# Interface review of a minibinder against the Tomato pseudo-curly top virus capsid protein

Target, the capsid protein of Tomato pseudo-curly top virus: MPYKRKLTSYFPQSKRFRGAKSGMAVVKTSASRRLYKKGKRKPDRIKTYTYAFSSICTDKGTIVYMNSWSLGLGPQQRSSDIEILKSMYIRLTVALSENAASQVKTYVVKWALIVDQVPGETLVGVADVYKTCPSPYPYVQCAYIADDNHSRFQVLRSGFLSLSGNGLAVGSSTRTGCPAMKNMASINKFCKNLNVRCVYDADSATGDIASIKRGAVYLVIWPDVEIRYGFSCTMYHRNGNA

Starting binder, 76 residues: MKKLNKKEIEILQNMLLAYFMYVDAVENDEPGLQPMGKDPREYIAKRIKEVFGLSEDTELTKELLVELMQEAHDNQ

Structure prediction before any mutation:
């Protein structure tokens, strides 16, 4: 059982003031500059949404719901009930527990960015998205989306990270494992041209999972051993009603 | 924030996330990350404060770290 704690999302509070003070040309998005410059161009502005999260993840995996944008005029808010997720920068770091790092073993962490085109009232779990063969080991490498879910769940990006322990569990002064311990791994990925059409309930100003009707974006993190993970992301999105 | 090139901003973003993970683990009384050799966290905190012009006694909360992540992004 992972540690019990509340999920939290962190949002920048003073982007407007700090951005304006820290750099003249870099304080505005390219879309904002184009709108002011042209005058007659599209009203669409690219907004950015940045947050970070960290937790323990068991071998059952976890799903992070990414586009929980509330409706409003703020820089972190969606501007309509239809938004287009254009692109996303993802930074993910995973780390072994002390116990796992001391084993002579290689571990795998699956990650995937997926779209749910028929999101329900509650967030799905990894087992609702992926199936594993009932045969033994290792299910993470063999995970697949069932045929009857292919229209619901679409994989945008995916990959694996590998980690390894060094085997210092017995005879503390003796090295018996891999020549080098790899107890941490990271990715930095800019996901271009996602163009996910995200549709929210027109009567809702929230962005929670119960309020999105189409185009819910999930980050799947699924290790074969308990790990600590941290990610940060910046999502680029715009009004889809323009 | 100090002016940084694209590579330096990527390194800064990695430092911000690493420190965020450390602060989160401490807040939840969870096992920390297991560094190889010297613990880099004091250096990372120092570098973050230097880049963003923060005083040495500034507390790097999770909320502040996300704000700094956004500022770093806006400056690339």
């Amino acid at each position: 059982m992972p540690y019990k704690r509340k999920l939290t999302s962190y949002f920048p509070q003073s982007k407007r003031f700090r951005g304006a003070k820290s750099g003249m040309a870099v304080v505005k998005t390219s879309a904002s500059r184009r709108l002011y410059k042209k005058g007659k161009r599209k009203p669409d502005r690219i907004k950015t949404y940045t947050y970070a999260f960290s937790s323990i993840c068991t071998d059952k995996g976890t799903i992070v719901y990414m586009n929980s944008w509330s409706l409003g005029l703020g820089p972190q808010q969606r501007s309509s009930d239809i938004e287009i997720l254009k692109s996303m920068y993802i930074r993910l770091t995973v780390a072994l527990s002390e116990n796992a790092a001391s084993q002579v073993k290689t571990y795998v962490v699956k990650w995937a960015l997926i779209v749910d085109q028929v999101p329900g009232e509650t967030l799905v779990g990894v087992a609702d998205v992926y199936k594993t063969c009932p045969s033994p080991y290792p299910y993470v490498q063999c995970a697949y989306i069932a045929d009857d879910n292919h229209s619901r769940f679409q994989v945008l990006r995916s990959g694996f990270l590998s980690l390894s322990g060094n085997g210092l569990a017995v005879g503390s002064s003796t090295r018996t494992g891999c020549p080098a311990m790899k107890n941490m791994a990271s990715i930095n990925k800019f996901c271009k041209n996602l163009n996910v059409r995200c549709v929210y309930d027109a009567d809702s100003a929230t962005g929670d999972i119960a309020s999105i009707k189409r185009g819910a974006v999930y980050l799947v993190i699924w290790p074969d051993v308990e790990i600590r993970y941290g990610f940060s992301c910046t999502m680029y999105h715009r009004n889809g009603n323009a | 924030m100090k002016k940084l090139n694209k590579k330096e901003i990527e390194i800064l973003q990695n430092m911000l996330l690493a420190y965020f993970m450390y602060v989160d683990a401490v807040e939840n009384d969870e096992p920390g990350l297991q560094p190889m050799g010297k613990d880099p966290r004091e250096y990372i905190a120092k570098r973050i404060k230097e880049v963003f012009g923060l005083s040495e006694d500034t507390e790097l909360t999770k909320e502040l770290l996300v704000e700094l992540m956004q500022e770093a992004h806006d400056n690339q």

The site was a face of the target's β-strands and the loops around it. Binder helix 1 lay across the strands, with L17, F20 and M21 covering target A52 to S54, R91, T93 and R228 to F231. The following loop reached target R228 and E98, while helix 3 ran past target Y10, T50 and Y236. All structures and outcomes here came from structure prediction rather than measurement, and real binding may differ.

## The helix faces and the loop beside target R228

The first design changed the binder from M to H at position 21, F to E at position 52 and K to V at position 62. Computed binding went down sharply. M21 had rested on target T93 and R228 to G230, and a rigid, polar histidine may have fitted that shallow patch poorly. The new complex was too uncertain to confirm this.

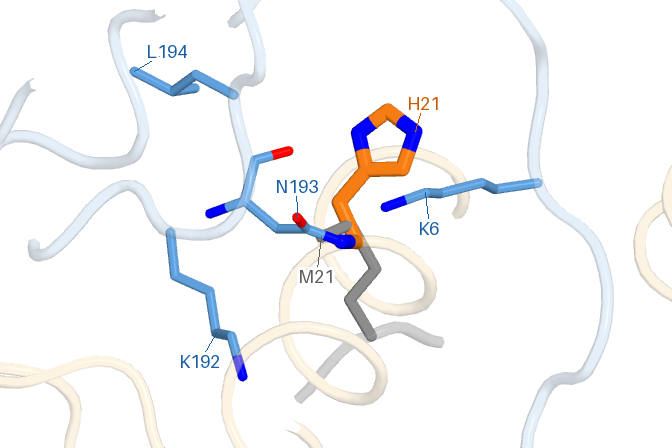
M to H at position 21 near target K6 and K192 to L194, with the old binder laid onto the new pose (old side chain gray, new orange, target residues blue). These views use one predicted model apiece and draw its polar contacts as dashes; the text goes by what most predictions agree on, which may be fewer bonds.

Again from the start came K to Y at position 62, M to L at position 69 and E to D at position 71. The predicted loss was large. The original residues had touched target Y10, A52 and R18, respectively. A shorter acid might have missed the R18 salt bridge, but the binder could not be placed reliably.

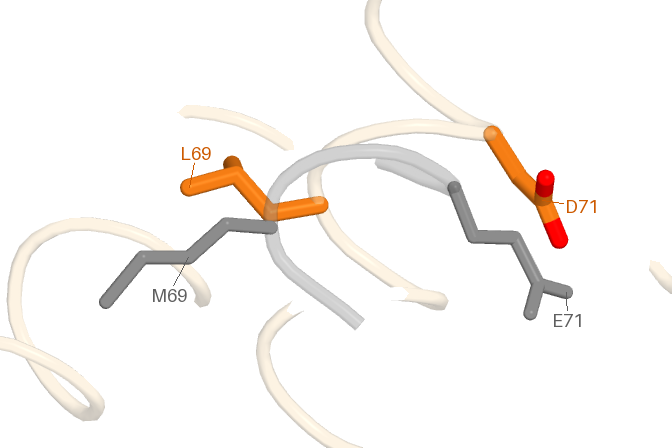
M to L at position 69 and E to D at position 71, with the old binder overlaid on the new pose.

Changing M to S at position 21, N to E at position 28 and K to M at position 62 sent computed binding far down. No dependable pose emerged. Serine, like histidine, lacks methionine's long nonpolar chain, although disturbed packing on target R5 and Y10 at the other positions could also have mattered.

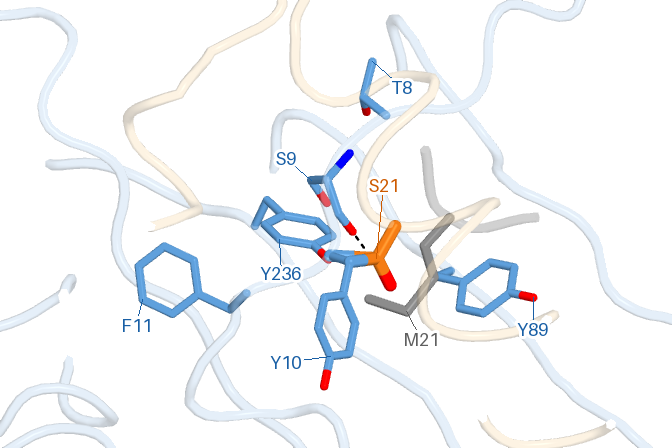
M to S at position 21 near target T8 to F11, Y89 and Y236, old binder overlaid.

The next design combined E to Y at position 30, E to K at position 67 and M to S at position 69, for a large predicted loss. It gave up E30's salt bridges to target R5 and R228 and shortened the side chain lying on target A52. Either could explain why its placement became uncertain.

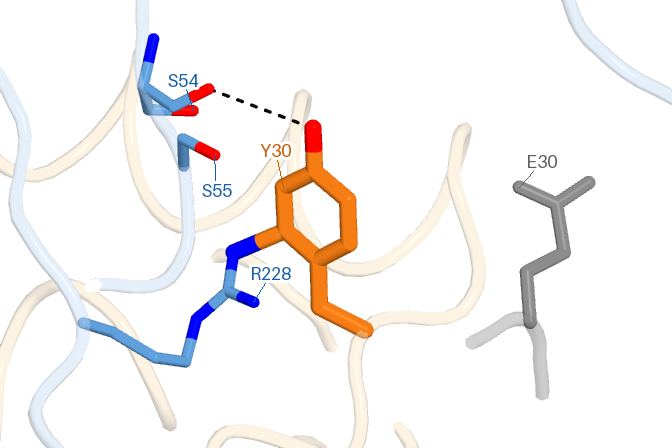
E to Y at position 30 near target S54, S55 and R228, old binder overlaid.

With E to D at position 10, N to D at position 14 and P to L at position 31, computed binding went down. N14 had hydrogen-bonded to target R91 and the P31 backbone to target R228, while E10 only grazed target Y89 and N188. Without a trustworthy new pose, the cause remained open.

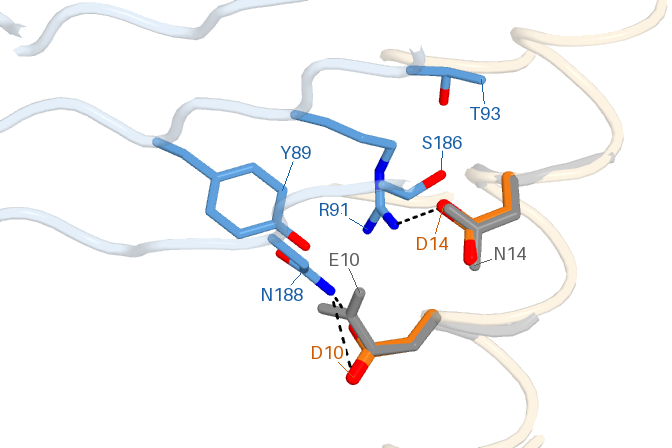
E to D at position 10 and N to D at position 14 near target Y89, R91 and N188, old binder overlaid.

With E to D at position 10, P to Y at position 31 and L to Y at position 33, computed binding went up sharply. This became the best design so far. In a shifted pose, D10 formed a salt bridge with target R91 and a hydrogen bond to target N188. Y31 kept the backbone bond to target R228, added a bond to that residue's backbone, and packed against target I56, S97 and R228. Y33 stayed on target M184, and binder Q76 gained a hydrogen bond to target Y89. Since D10 had also been in the preceding design, it apparently depended on its companions.

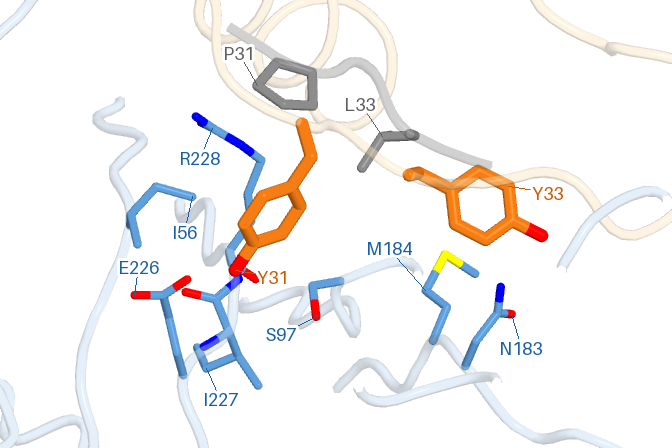
P to Y at position 31 and L to Y at position 33 among target I56, S97, M184 and R228.

## Helix 1 along the target strands

On that new base, N to D at position 14, F to Y at position 20 and L to F at position 64 brought a large predicted loss. The local contacts did not explain it: D14 made a salt bridge with target R91, Y20 bonded to the target A52 backbone, and F64 had no lasting contact. The binder moved, however, separating M21 from target T93 and D24 from target S54 and R228, which may have outweighed the additions.

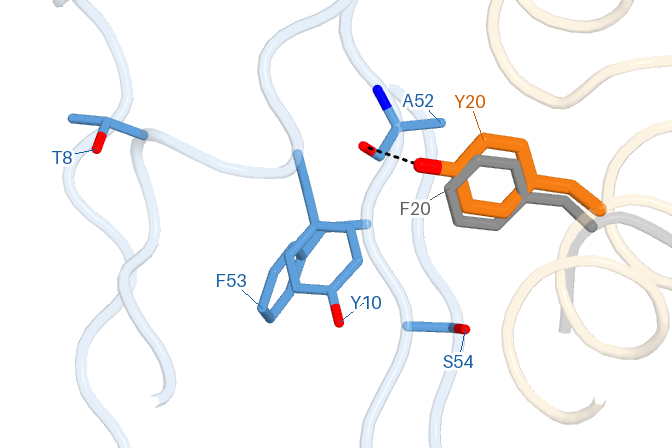
F to Y at position 20 beside target T8, Y10 and A52 to S54.

Computed binding also fell steeply with N to D at position 14, K to E at position 38 and L to F at position 64. The pose was unresolved. Of the replaced residues, only N14 had steadily touched the target. Every design carrying D14 had now lost ground, suggesting that a second acid one turn from binder D10 was unwelcome.

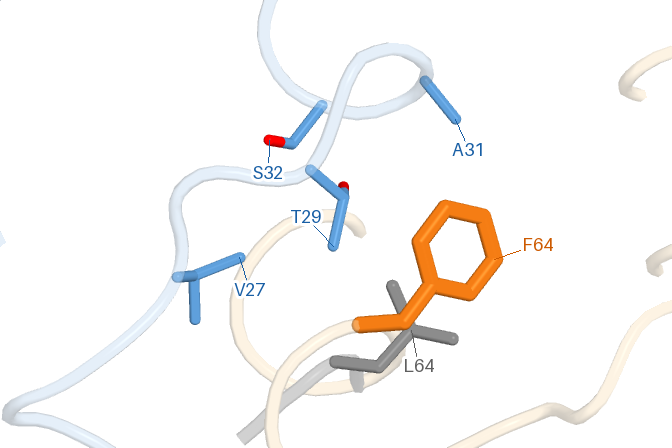
L to F at position 64 near target V27, T29, A31 and S32, old binder overlaid.

Next came Q to Y at position 13, M to Y at position 21 and M to I at position 69, and a large predicted loss. Flexible side chains on target R91, T93 and A52 had given way to rings and a branched chain. These may have been too stiff to fit, though no reliable complex showed it.

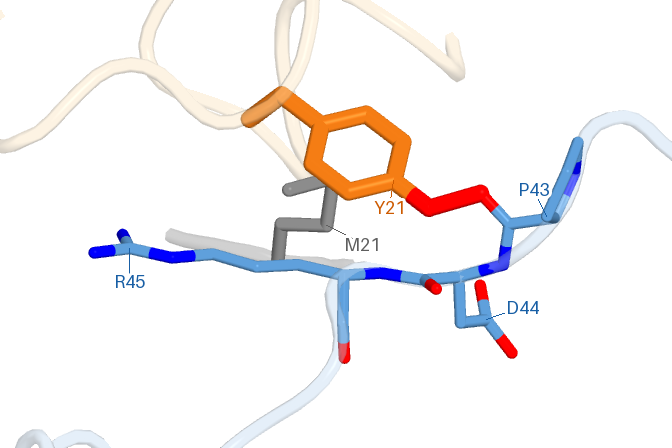
M to Y at position 21 near target P43, D44 and R45, old binder overlaid.

Changing F to W at position 20, E to D at position 30 and Y to G at position 31 lowered computed binding greatly. Glycine removed the ring lying on target I56 and S97, aspartate shortened the reach toward target R228, and tryptophan added bulk over target A52 to S54. The prediction was too doubtful to separate these effects.

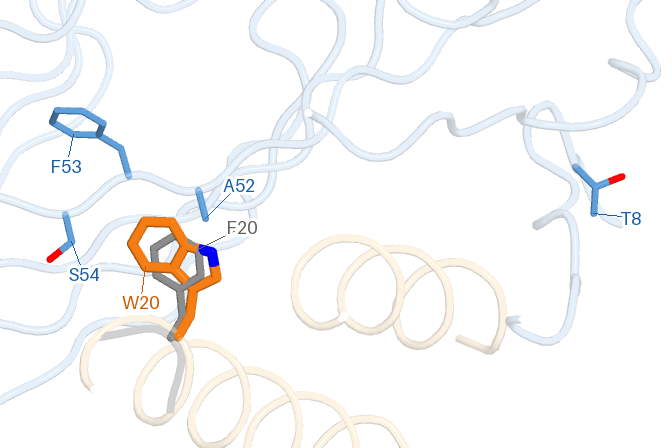
F to W at position 20 beside target T8 and A52 to S54.

Changing F to Y at position 20, N to K at position 28 and K to E at position 38 raised computed binding slightly, and all three were carried forward. Y20 preserved the packing on target A52 to S54 and added a hydrogen bond to the A52 backbone. Where N28 had only brushed target R5, K28 bonded to the target S54 backbone. E38 made no steady contact. As the pose shifted, N14 switched from target R91 to target N188, and D10 lost its own hydrogen bond there, an exchange that perhaps limited the gain.

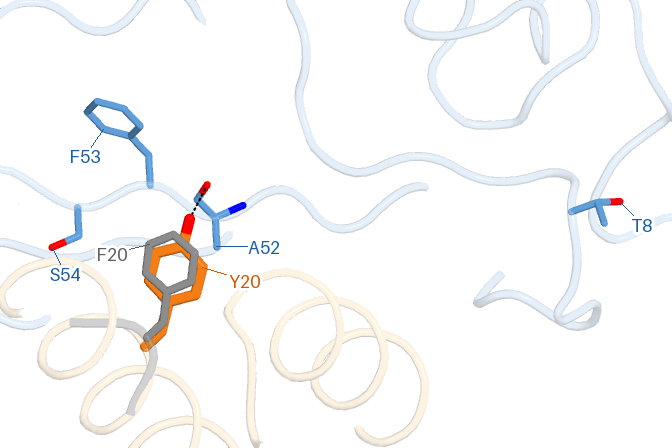
F to Y at position 20 beside target T8 and A52 to S54.

## The binder loop and helix 3

A design with A to W at position 25, Q to I at position 34 and D to W at position 74 showed a large predicted loss against the best design so far. W25 gained a hydrogen bond to target S54, and W74 reached target Y10 and T48. I34 lost the contacts Q34 had made with target E98 and N183, and binder L17 slipped off target L92. The tryptophans may have bought their contacts by displacing helix 1.

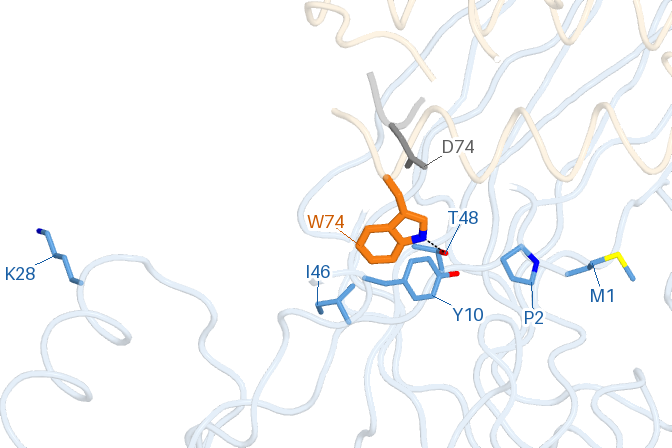
D to W at position 74 among target M1, P2, Y10, I46 and T48.

A design with Q to L at position 34, K to R at position 49 and L to F at position 64 showed a predicted gain and became the best design so far. Neither L34 nor R49 held a steady contact, so losing Q34's contacts was evidently tolerable. The loop settled differently: binder G32 made a backbone-to-backbone hydrogen bond with target E98, and Y33 took over from Y31 on target I56 and S97. F64 now touched target G19. The loop arrangement plausibly helped, but no change was isolated, and F64 had appeared in earlier losses.

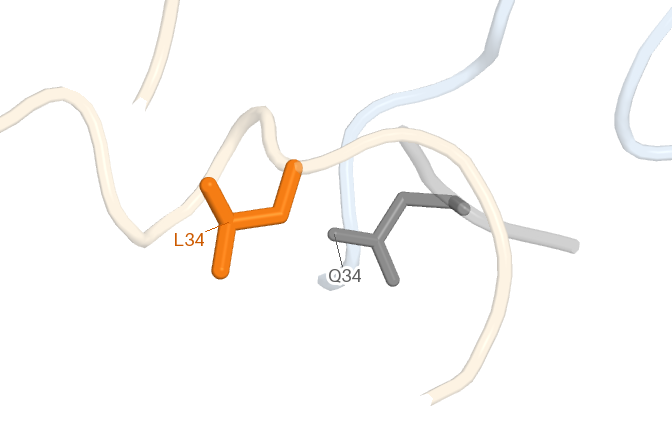
Q to L at position 34, old binder overlaid.

From there, E to T at position 50, E to H at position 63 and Q to D at position 70 drove computed binding far down. E50 and E63 had contributed little contact, whereas Q70 had hydrogen-bonded to target T50. The shorter, charged aspartate was therefore the likeliest cause, although the new pose was unreliable.

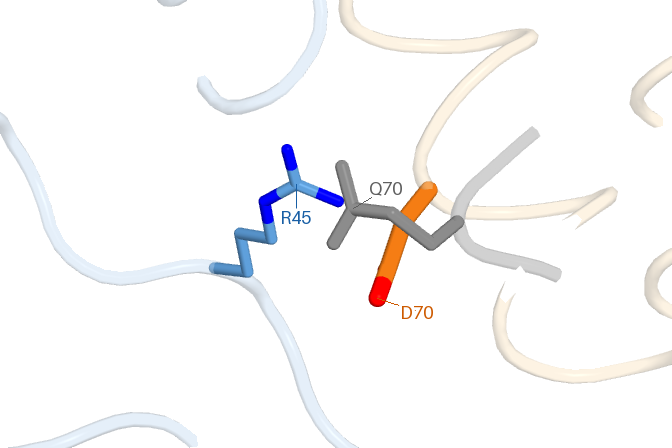
Q to D at position 70 near target R45, old binder overlaid.

The changes G to A at position 32, Y to K at position 33 and F to L at position 64 produced a large predicted loss. A32 lost the backbone bond to target E98, perhaps because it needed glycine's conformational freedom. K33 formed a salt bridge with target E226 and stayed on target I56, but no longer covered target S97. L64 left target G19, and binder L17 came away from target L92 and T93. The new charge pair apparently did not compensate.

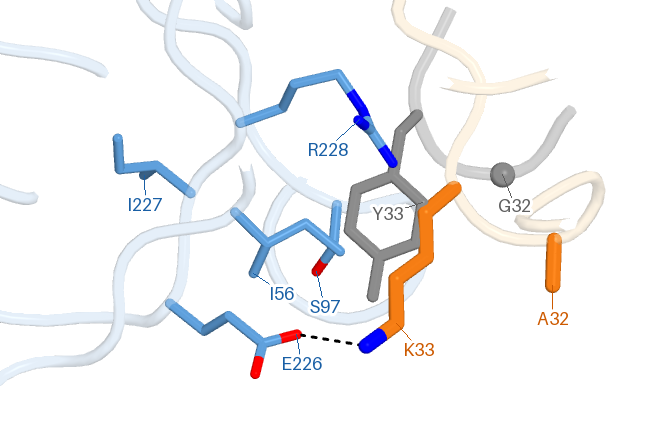
Y to K at position 33 and G to A at position 32 beside target I56, S97 and E226 to R228.

After V to N at position 51, Q to W at position 70 and E to Y at position 71, computed binding dropped steeply, leaving no credible placement. V51 had packed against target F11 and E71 against target F17. A polar asparagine probably suited F11 less well, and the glutamine bonded to target T50 had again been replaced.

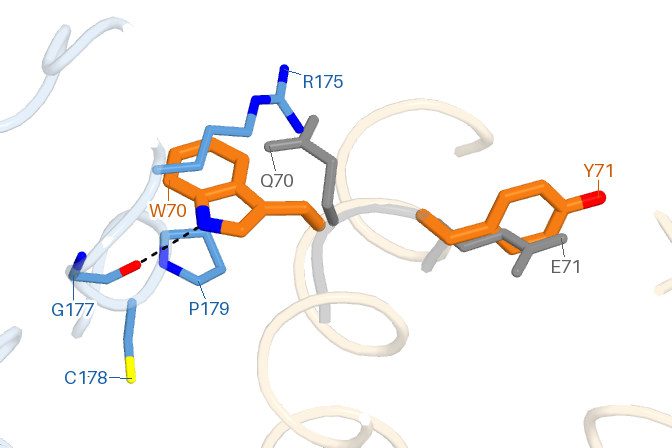
Q to W at position 70 and E to Y at position 71 near target R175 and G177 to P179, old binder overlaid.

## Helix 1 and the aromatic rim of the site

The combination of I to V at position 11, M to Y at position 21 and H to L at position 73 gave a large predicted loss and an uncertain complex. H73 had nestled against target Y89, T234 and Y236, with a hydrogen bond to Y236 that a leucine side chain cannot make. Every replacement of M21, small or large, had now accompanied a loss, suggesting that methionine's shape and flexibility mattered.

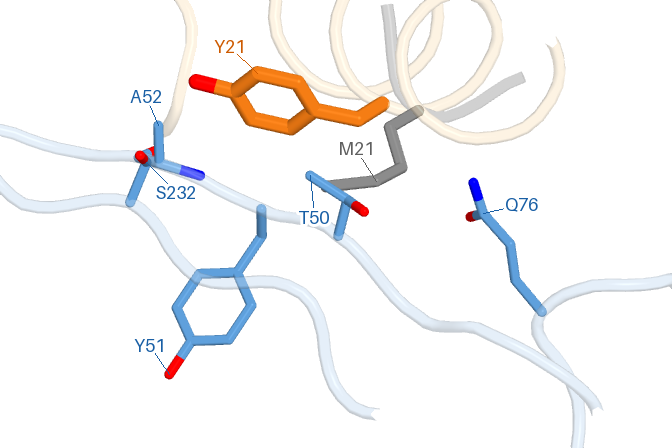
M to Y at position 21 near target T50 to A52, Q76 and S232, old binder overlaid.

With N to L at position 14, V to L at position 51 and E to Y at position 71, computed binding went down. L14 leaned on target R91 but gave up the hydrogen bond to target N188. L51 and Y71 lost hold of target F11 and F17, and binder L17 left target L92 and T93. Greater hydrophobicity seemed no substitute for fit.

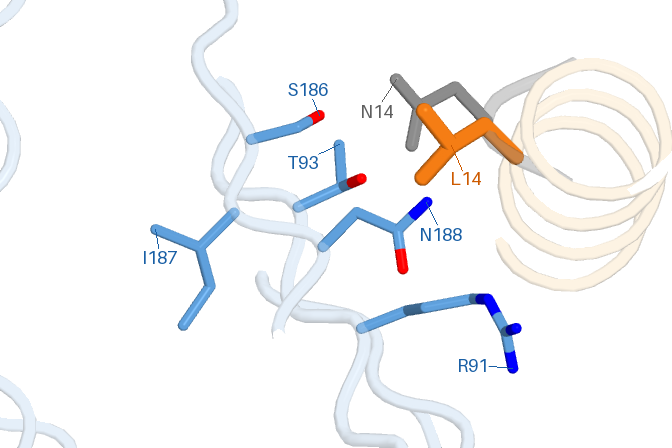
N to L at position 14 beside target R91, T93 and S186 to N188.

Changing D to N at position 24, F to Y at position 52 and A to M at position 72 caused a large predicted loss. Asparagine removed the charge that had paired D24 with target R228, and tyrosine added a hydroxyl to the ring touching target F17. The missing salt bridge was a plausible cause, but the pose was too uncertain to tell.

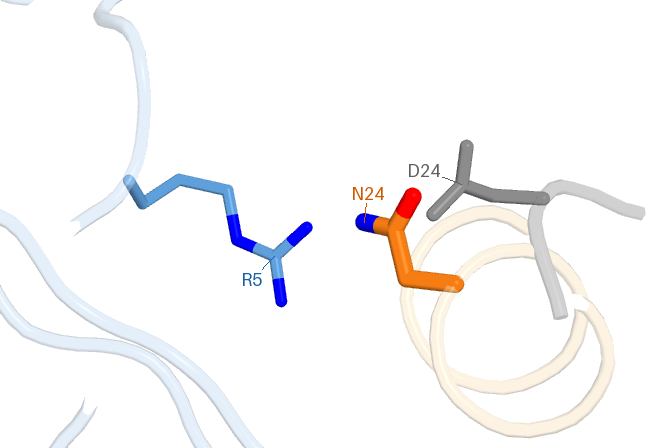
D to N at position 24 near target R5, old binder overlaid.

## The whole interface

The best design overall was the one that introduced L34, R49 and F64, having inherited D10, Y20, K28, Y31, Y33 and E38. It showed a large predicted gain over the start, and its interface was modelled with confidence.

Final binder: MKKLNKKEIDILQNMLLAYYMYVDAVEKDEYGYLPMGEDPREYIAKRIREVFGLSEDTELTKEFLVELMQEAHDNQ

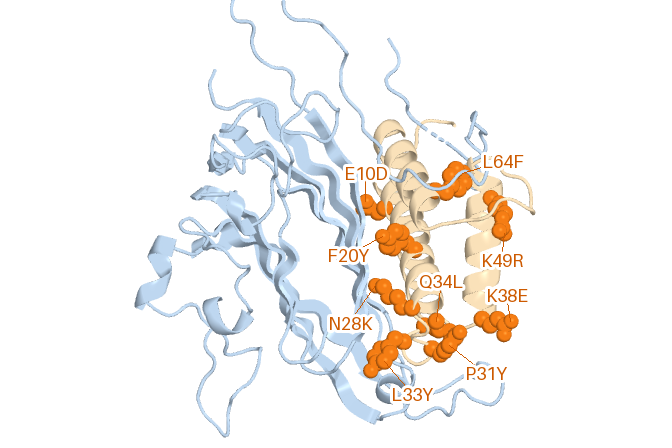
The final complex, target pale blue and binder pale orange, with side chains that differ from the start as orange spheres.

Because changes always came in groups, preferences at single positions remained inferences. The predictions favored a nonpolar center on helix 1: leucine at 17 over target R91 to T93, flexible methionine at 21 over target R228 to G230, and phenylalanine or tyrosine at 20 over target A52 to S54. Around it they favored acids facing arginines, with D10 at target R91 and D24 and E30 at target R228, plus a neutral amide at 14.

In the loop, they favored glycine at 32 beside target E98 and a tyrosine covering target I56 and S97. On helix 3, they favored M69 on target A52, with Q70 and H73 hydrogen-bonding to target T50 and Y236. They argued against replacing M21 or Q70, putting an acid or leucine at 14, neutralizing the acids at target R228, and accepting new peripheral contacts that pulled L17 or M21 off the strands.